Biochemist: The target is the nucleoside triphosphatase NudI from Eubacteriales: MDEYVKKLRKHIGNAPLLLVAAGAIIHKNRKILLQRRADNGNWAIHGGILELGETVEETVKRELNEEIGINPTELKLYKIFSGEDMHTVYPNGDEVYFINVIFLCEGYEGELKQDNEEVIELKWFDVDNLPRDINAPVDKAILKDIEKVLL

The starting nanobody, numbered sequentially, is: QVQLVETGGGLVQAGGSLRLSCAASGRVLSDRLVAWFRQAPGTEREFVALITINGRTNYADSVKGRFVISRDNDKNMAYLQMNSLKSEDTAIYYCGALVVKKGGRVSLRDEENYWGQGTQVTVSS

The two are predicted to dock like this:
């Protein structure tokens, strides 16, 4: 549970928040790994909200371990995403604009685990055949040019 | 003690339709996401569909366009309309009512989640 966001919500309710998140696109052999999230059923990249005092790299490492059971060994900053494309309204009505710091992950240790609390499905997709139904605008924006980047 | 009960399973010919129902014994659906999962013998449990508290839906690629999830919070019911059924749809179907925590987070293992016992769907050629 993110105590920082919880504390803020006590004061502002569902009003929009500006938050920082960090995530990673894990790729191998011209495939990327996506997760189907339990909270909305969307295909998504891996990541989450920064906790107070974390670096963006620490957030990515923590979230990869928690969500899919791996420890990244090589992270390269890809891009920082912001603006209207990073707007999300959660099922309970909470509204957020993200600054998303996204890394490419080219190496990791550990075995992928589908049976994590927040992830209902893990799947490798060819970079030229990504799911058409990435329903989250945030993840669509992040993945828009990824085929060209991973040539 | 709230229970979820799935009904509407059974034997159906390929190309046919079934409507599964998920009935809650108490008023628990208004603040929970409803999801359907399925499991065939010798396979892992597979996500099928979900509907959020706000009525947004999502589907596994294998069923999109053929299945429709819906909910009726006043009746404590959720439904899965399954059309154009195929032999690979044969499985035990489970409904879950998943608590949504502050911040929108959902955990499949939360102690406040409710799960049904499952209903068998068998699609014959």

Structural biologist: Every structure and binding outcome here is a computed prediction, not an experimental measurement.

Biochemist: Does p.Val106Ile, in CDR3, improve predicted binding, or is it a liability?

Structural biologist: Val106 has no assignable partners, because the starting nanobody cannot be placed reliably on NudI. The mutation is a predicted liability. The variant is equally hard to place, so contacts offer no explanation.

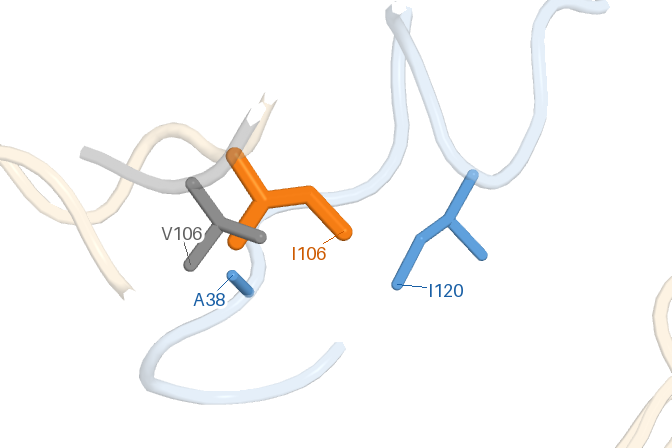
Close-up of p.Val106Ile near target Ala38 and Ile120, with the old side chain gray, the new one orange and target residues blue. These views use one predicted model apiece and draw its polar contacts as dashes; the text follows the consensus of the predictions, so the two can differ.

Biochemist: Is p.Asn54Ser/p.Leu108Tyr/p.Arg109Ser, spanning CDR2 and CDR3, worth pursuing?

Structural biologist: Again, the original residues have no dependable contacts. No, it is predicted to bind worse. Its placement stays uncertain, and no single mutation can be blamed.

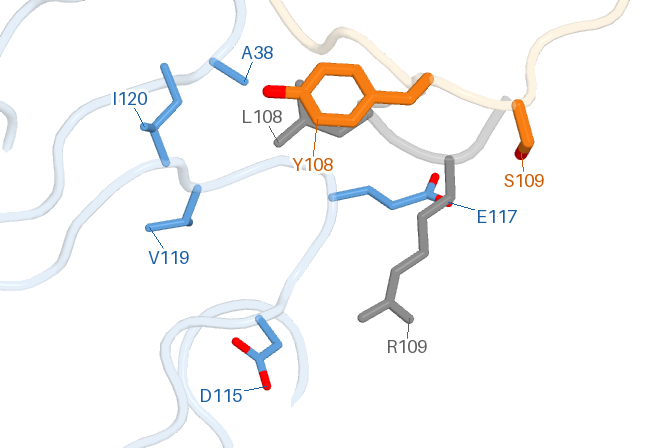
p.Leu108Tyr/p.Arg109Ser near target Asp115, Glu117 and Ile120.

Biochemist: Does p.Leu108Tyr alone lose or gain affinity?

Structural biologist: Leu108's partners are likewise unknown. It loses predicted affinity. The bulkier aromatic ring is unfavorable by itself, though without a trustworthy pose I cannot say why.

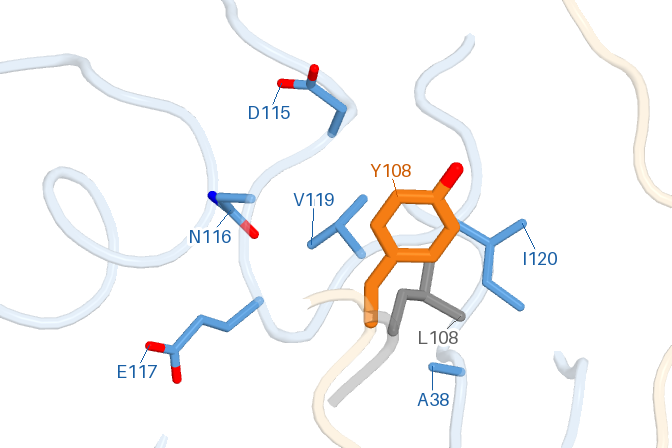
p.Leu108Tyr near target Asn116, Glu117 and Ile120.

Biochemist: Does p.Thr52Ser/p.Arg56Ala/p.Gly103Gln help or hurt?

Structural biologist: Thr52 and Arg56 in CDR2 and Gly103 in CDR3 have no established contacts. The combination improves predicted binding and becomes the parent sequence. A credible pose emerges: Ser52 grazes target Ala38 and Asp39, Ala56 makes no lasting contact, and Gln103 forms a backbone hydrogen bond with target Arg37. Trimming CDR2 or replacing a flexible glycine may help, but their contributions cannot be separated.

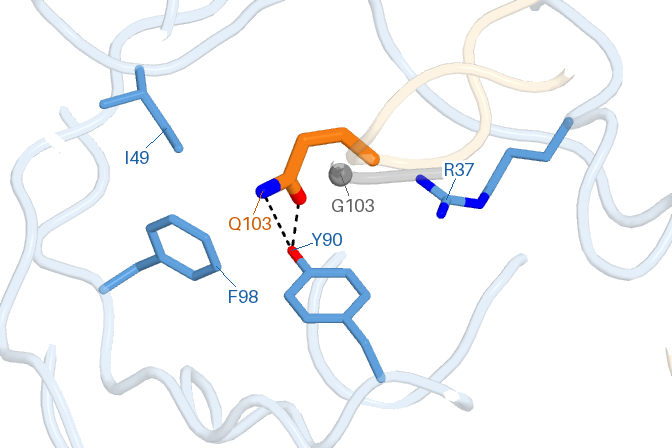
p.Gly103Gln near target Arg37, Ile49 and Tyr90.

Biochemist: Is p.Val100Ile/p.Gln103Gly/p.Arg105Tyr, all in CDR3, worth pursuing?

Structural biologist: Val100 has no steady partner, Gln103 makes that backbone bond, and Arg105 forms salt bridges with target Glu63, Glu66 and Glu67. No, predicted binding is worse, and the pose becomes unreliable. Removing a positive charge from an acidic patch is a plausible cause, as is restoring the glycine.

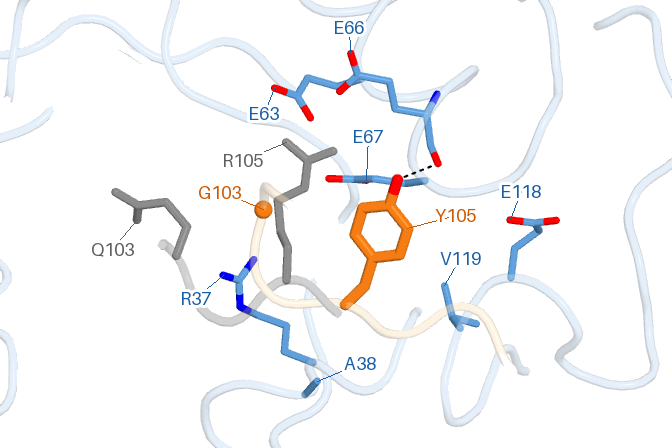
p.Gln103Gly/p.Arg105Tyr near target Arg37, Glu63, Glu66 and Glu67.

Biochemist: Does p.Asn58Arg/p.Tyr59Asn/p.Leu108Tyr lose or gain affinity against the parent sequence?

Structural biologist: In CDR2, Asn58 hydrogen-bonds to the target's Gly41 backbone and Asn42, and Tyr59 brushes target Arg36. Leu108 rests against target Glu117. Predicted affinity drops sharply, and no convincing pose remains. Arginine may be too long to reproduce asparagine's bonds, although Tyr108 is already unfavorable alone in round three.

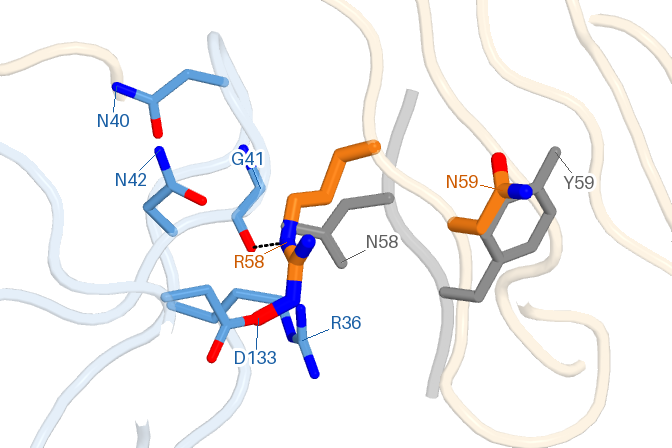
p.Asn58Arg/p.Tyr59Asn near target Arg36, Gly41 and Asn42.

Biochemist: Is p.Asn54Asp an improvement or a liability?

Structural biologist: Asn54 lightly touches target Pro91. The mutation is a predicted liability. Aspartate keeps no steady contact; its charge might be unwelcome near target Asp39, but that is tentative.

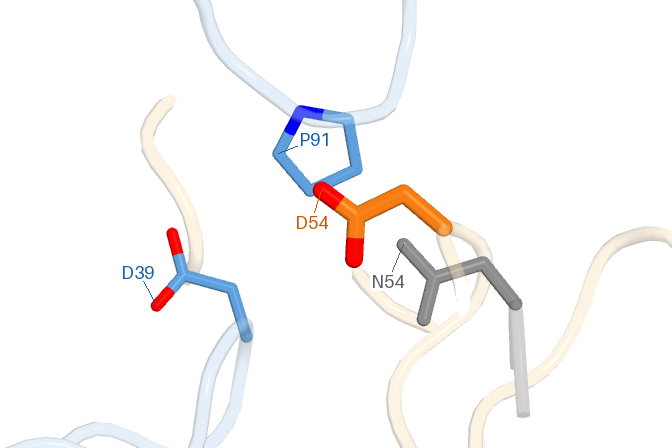
p.Asn54Asp near target Asp39 and Pro91.

Biochemist: Is p.Ser52Ala worth pursuing?

Structural biologist: Ser52 just reaches target Ala38 and Asp39. Not for binding, which is predicted to be about the same, so serine stays. Alanine makes the same faint contacts, suggesting the hydroxyl matters little. Elsewhere, binder Gln103 gains packing against target Ile49, while binder Lys64 loses its salt bridge to target Asp133.

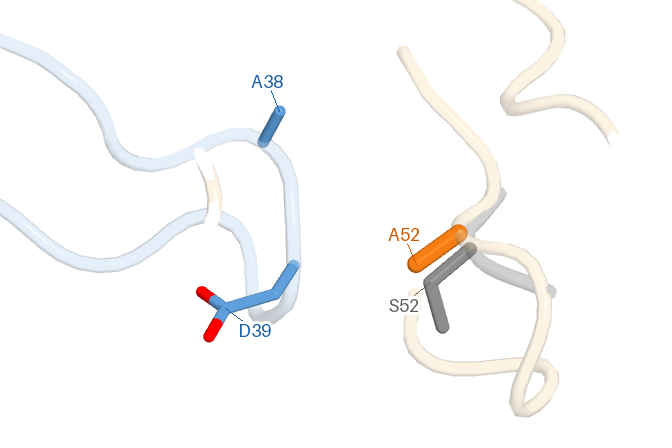
p.Ser52Ala near target Ala38 and Asp39.

Biochemist: Does p.Lys102Thr, in CDR3, lose or gain affinity?

Structural biologist: Lys102 makes only glancing contact with target Asp2. The predicted gain is large, and this becomes the parent sequence. The nanobody repositions, with Thr102 nestling against Lys6 and Arg9 on a target helix. A short, neutral side chain probably suits those positive neighbors better than lysine does. Binder Leu50 now meets target Asn40, and binder Ile53 meets target Pro91 and Asn92, while the binder's contacts from Leu33 and Gly104 to target Ala38, and from Phe47 to target Glu121, disappear.

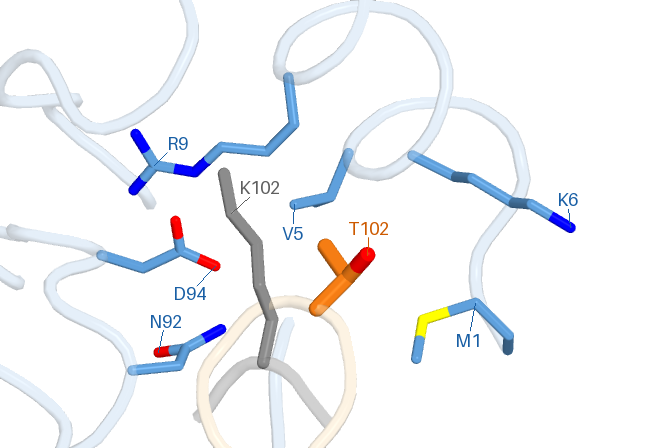
p.Lys102Thr near target Val5, Lys6 and Arg9.

Biochemist: Does p.Leu50Lys/p.Tyr59Arg/p.Ser107Arg help or hurt?

Structural biologist: Leu50 lies against target Asn40 and Gly41, Tyr59 has a backbone hydrogen bond with target Arg36, and Ser107 contacts target Glu117. It hurts predicted binding badly, leaving no reliable pose. Long, charged side chains may disrupt close packing or repel target Arg36, but none is tested separately.

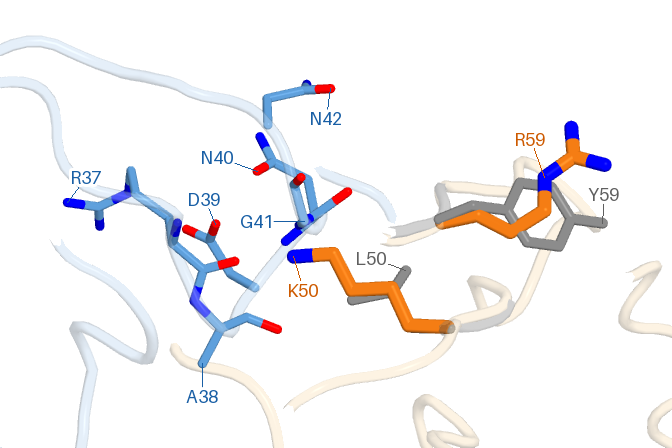
p.Leu50Lys/p.Tyr59Arg near target Asp39, Asn40, Gly41 and Asn42.

Biochemist: Is p.Gly104Arg worth pursuing?

Structural biologist: Gly104, in CDR3, skims target Asp39, Tyr90, Asn92 and Asp94. No, it is predicted to bind far worse. In a shifted pose, arginine bridges to target Asp139 and hydrogen-bonds to the target's Ile45 and Gly47 backbone, but approaches the like-charged target Arg37. Binder Leu50 loses target Asn40, and binder Ile53 loses target Pro91 and Asn92. The parent pose probably lacks room for arginine, and the new bonds apparently do not compensate.

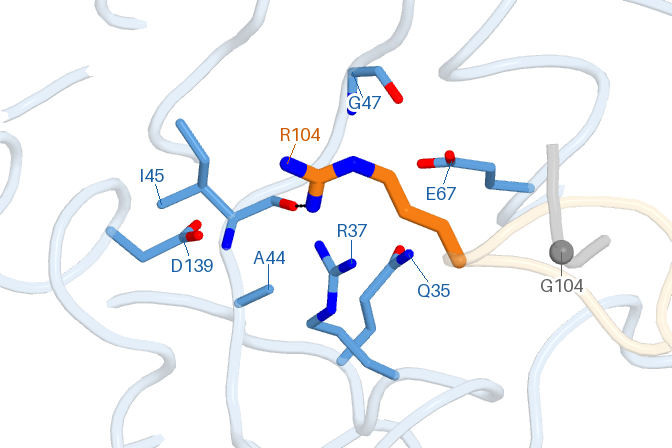
p.Gly104Arg near target Arg37, Ile45, Gly47 and Asp139.

Biochemist: Does p.Leu108Ala lose or gain affinity?

Structural biologist: Leu108 now sits against target Asn116, Glu117 and Ile120, with a backbone-to-backbone hydrogen bond to Glu117. The predicted loss is large. Alanine merely brushes target Glu118, the nanobody moves, and binder Ile53 and Val100 lose their hold on target Asn92. Leucine's nonpolar bulk seems to anchor the pose, and since tyrosine also fares worse earlier, shape probably matters too.

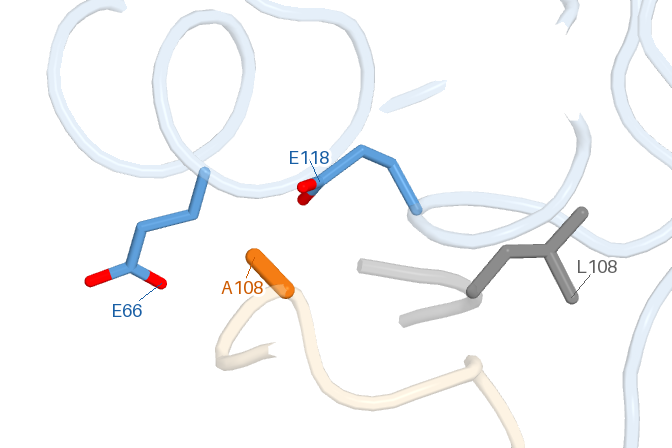
p.Leu108Ala near target Glu66 and Glu118.

Biochemist: Is p.Lys101Ala/p.Gly104Arg/p.Ser107Ala an improvement or a liability?

Structural biologist: Lys101 has a backbone hydrogen bond with target Asn92, Gly104 skims the same region, and Ser107 contacts target Glu117. It is a severe predicted liability, with no dependable pose. Arg104 alone could account for that, so we learn little about either alanine.

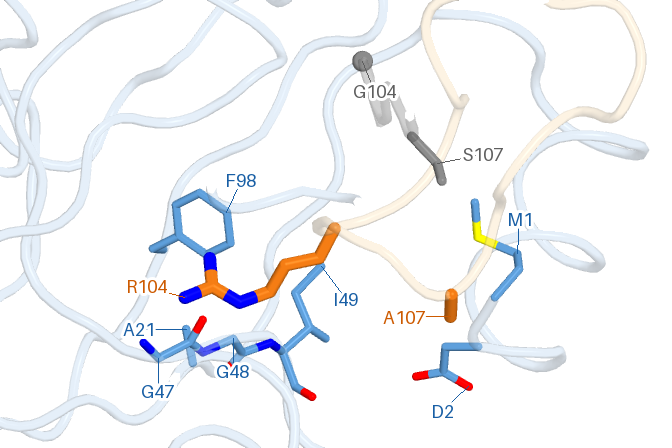
p.Gly104Arg/p.Ser107Ala near target Met1, Asp2, Gly47 and Ile49.

Biochemist: Is p.Ile53Trp, in CDR2, worth pursuing?

Structural biologist: Ile53 fits against the target loop at Pro91 and Asn92. No, predicted binding is much worse. Tryptophan keeps target Pro91 and reaches Asp39, but the pose shifts. Binder Glu44 picks up target Gln114 and Asp115, while binder Leu50, Asn54 and Val100 lose contacts. The large ring probably displaces a snug arrangement.

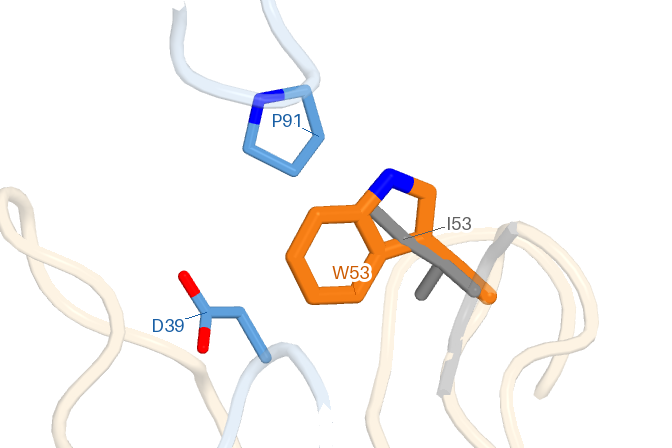
p.Ile53Trp near target Asp39 and Pro91.

Biochemist: Does p.Leu50Tyr/p.Thr102Ser/p.Leu108Glu lose or gain affinity?

Structural biologist: Leu50 covers target Asn40 and Gly41, Thr102 meets target Lys6 and Arg9, and Leu108 contacts target Asn116, Glu117 and Ile120. Predicted affinity falls steeply, and the nanobody cannot be placed with confidence. Glutamate beside target Glu117 is a likely culprit, replacing nonpolar packing with repulsion, though the other mutations may contribute.

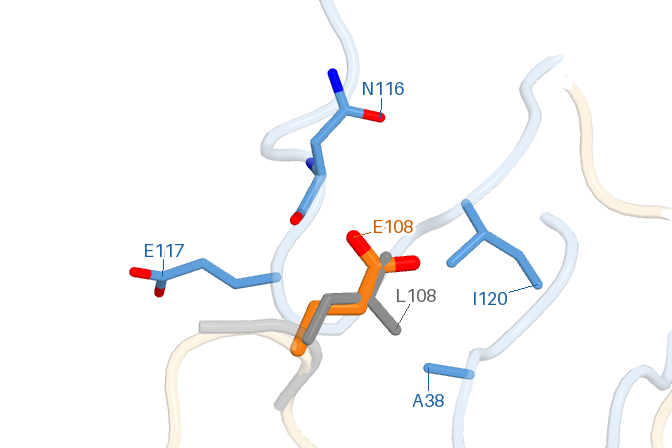
p.Leu108Glu near target Asn116, Glu117 and Ile120.

Biochemist: Which design comes out best?

Structural biologist: The one carrying p.Thr52Ser/p.Arg56Ala/p.Lys102Thr/p.Gly103Gln. It is predicted to bind far better than the start, with moderate confidence in its interface: QVQLVETGGGLVQAGGSLRLSCAASGRVLSDRLVAWFRQAPGTEREFVALISINGATNYADSVKGRFVISRDNDKNMAYLQMNSLKSEDTAIYYCGALVVKTQGRVSLRDEENYWGQGTQVTVSS

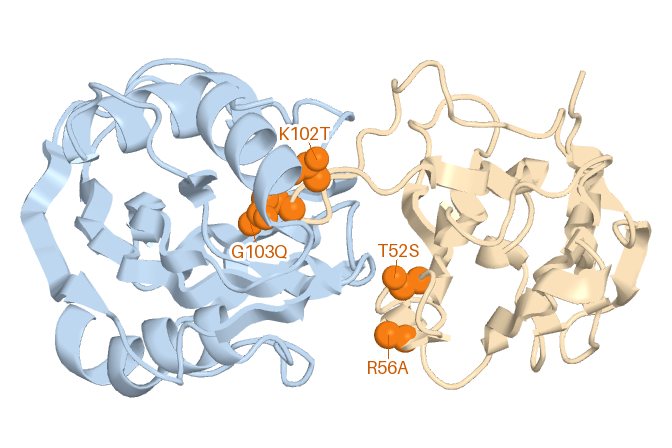
The final complex, with the target pale blue, the binder pale orange and side chains that differ from the start as orange spheres.

Biochemist: What does this target want from a binder?

Structural biologist: The predictions favor compact side chains that preserve close packing. In CDR3, that means a short, neutral threonine at 102 against the target's basic helix, glycine at 104, and leucine at 108 against target Asn116, Glu117 and Ile120. In CDR2, they favor isoleucine at 53 against target Pro91 and Asn92 and neutral asparagine at 54, while 52 accepts serine or alanine.

Other modelled contacts are not tested individually. Binder Gln103 hydrogen-bonds to target Arg9 and Asp94, while binder Leu50 and Asn58 hold the target's Asn40 to Asn42 stretch. Binder Arg105 and Arg109 pair with target Glu118 and Glu117, respectively. From the framework, Phe37 and Phe47 meet target Ile120, Asp61 pairs with target Arg36 and Lys123, and Lys64 with target Asp133.

The predictions argue against tryptophan at binder position 53, aspartate at 54, lysine at 102, arginine at 104, and alanine or tyrosine at 108. Even a new salt bridge can be a poor trade if the surrounding packing is lost.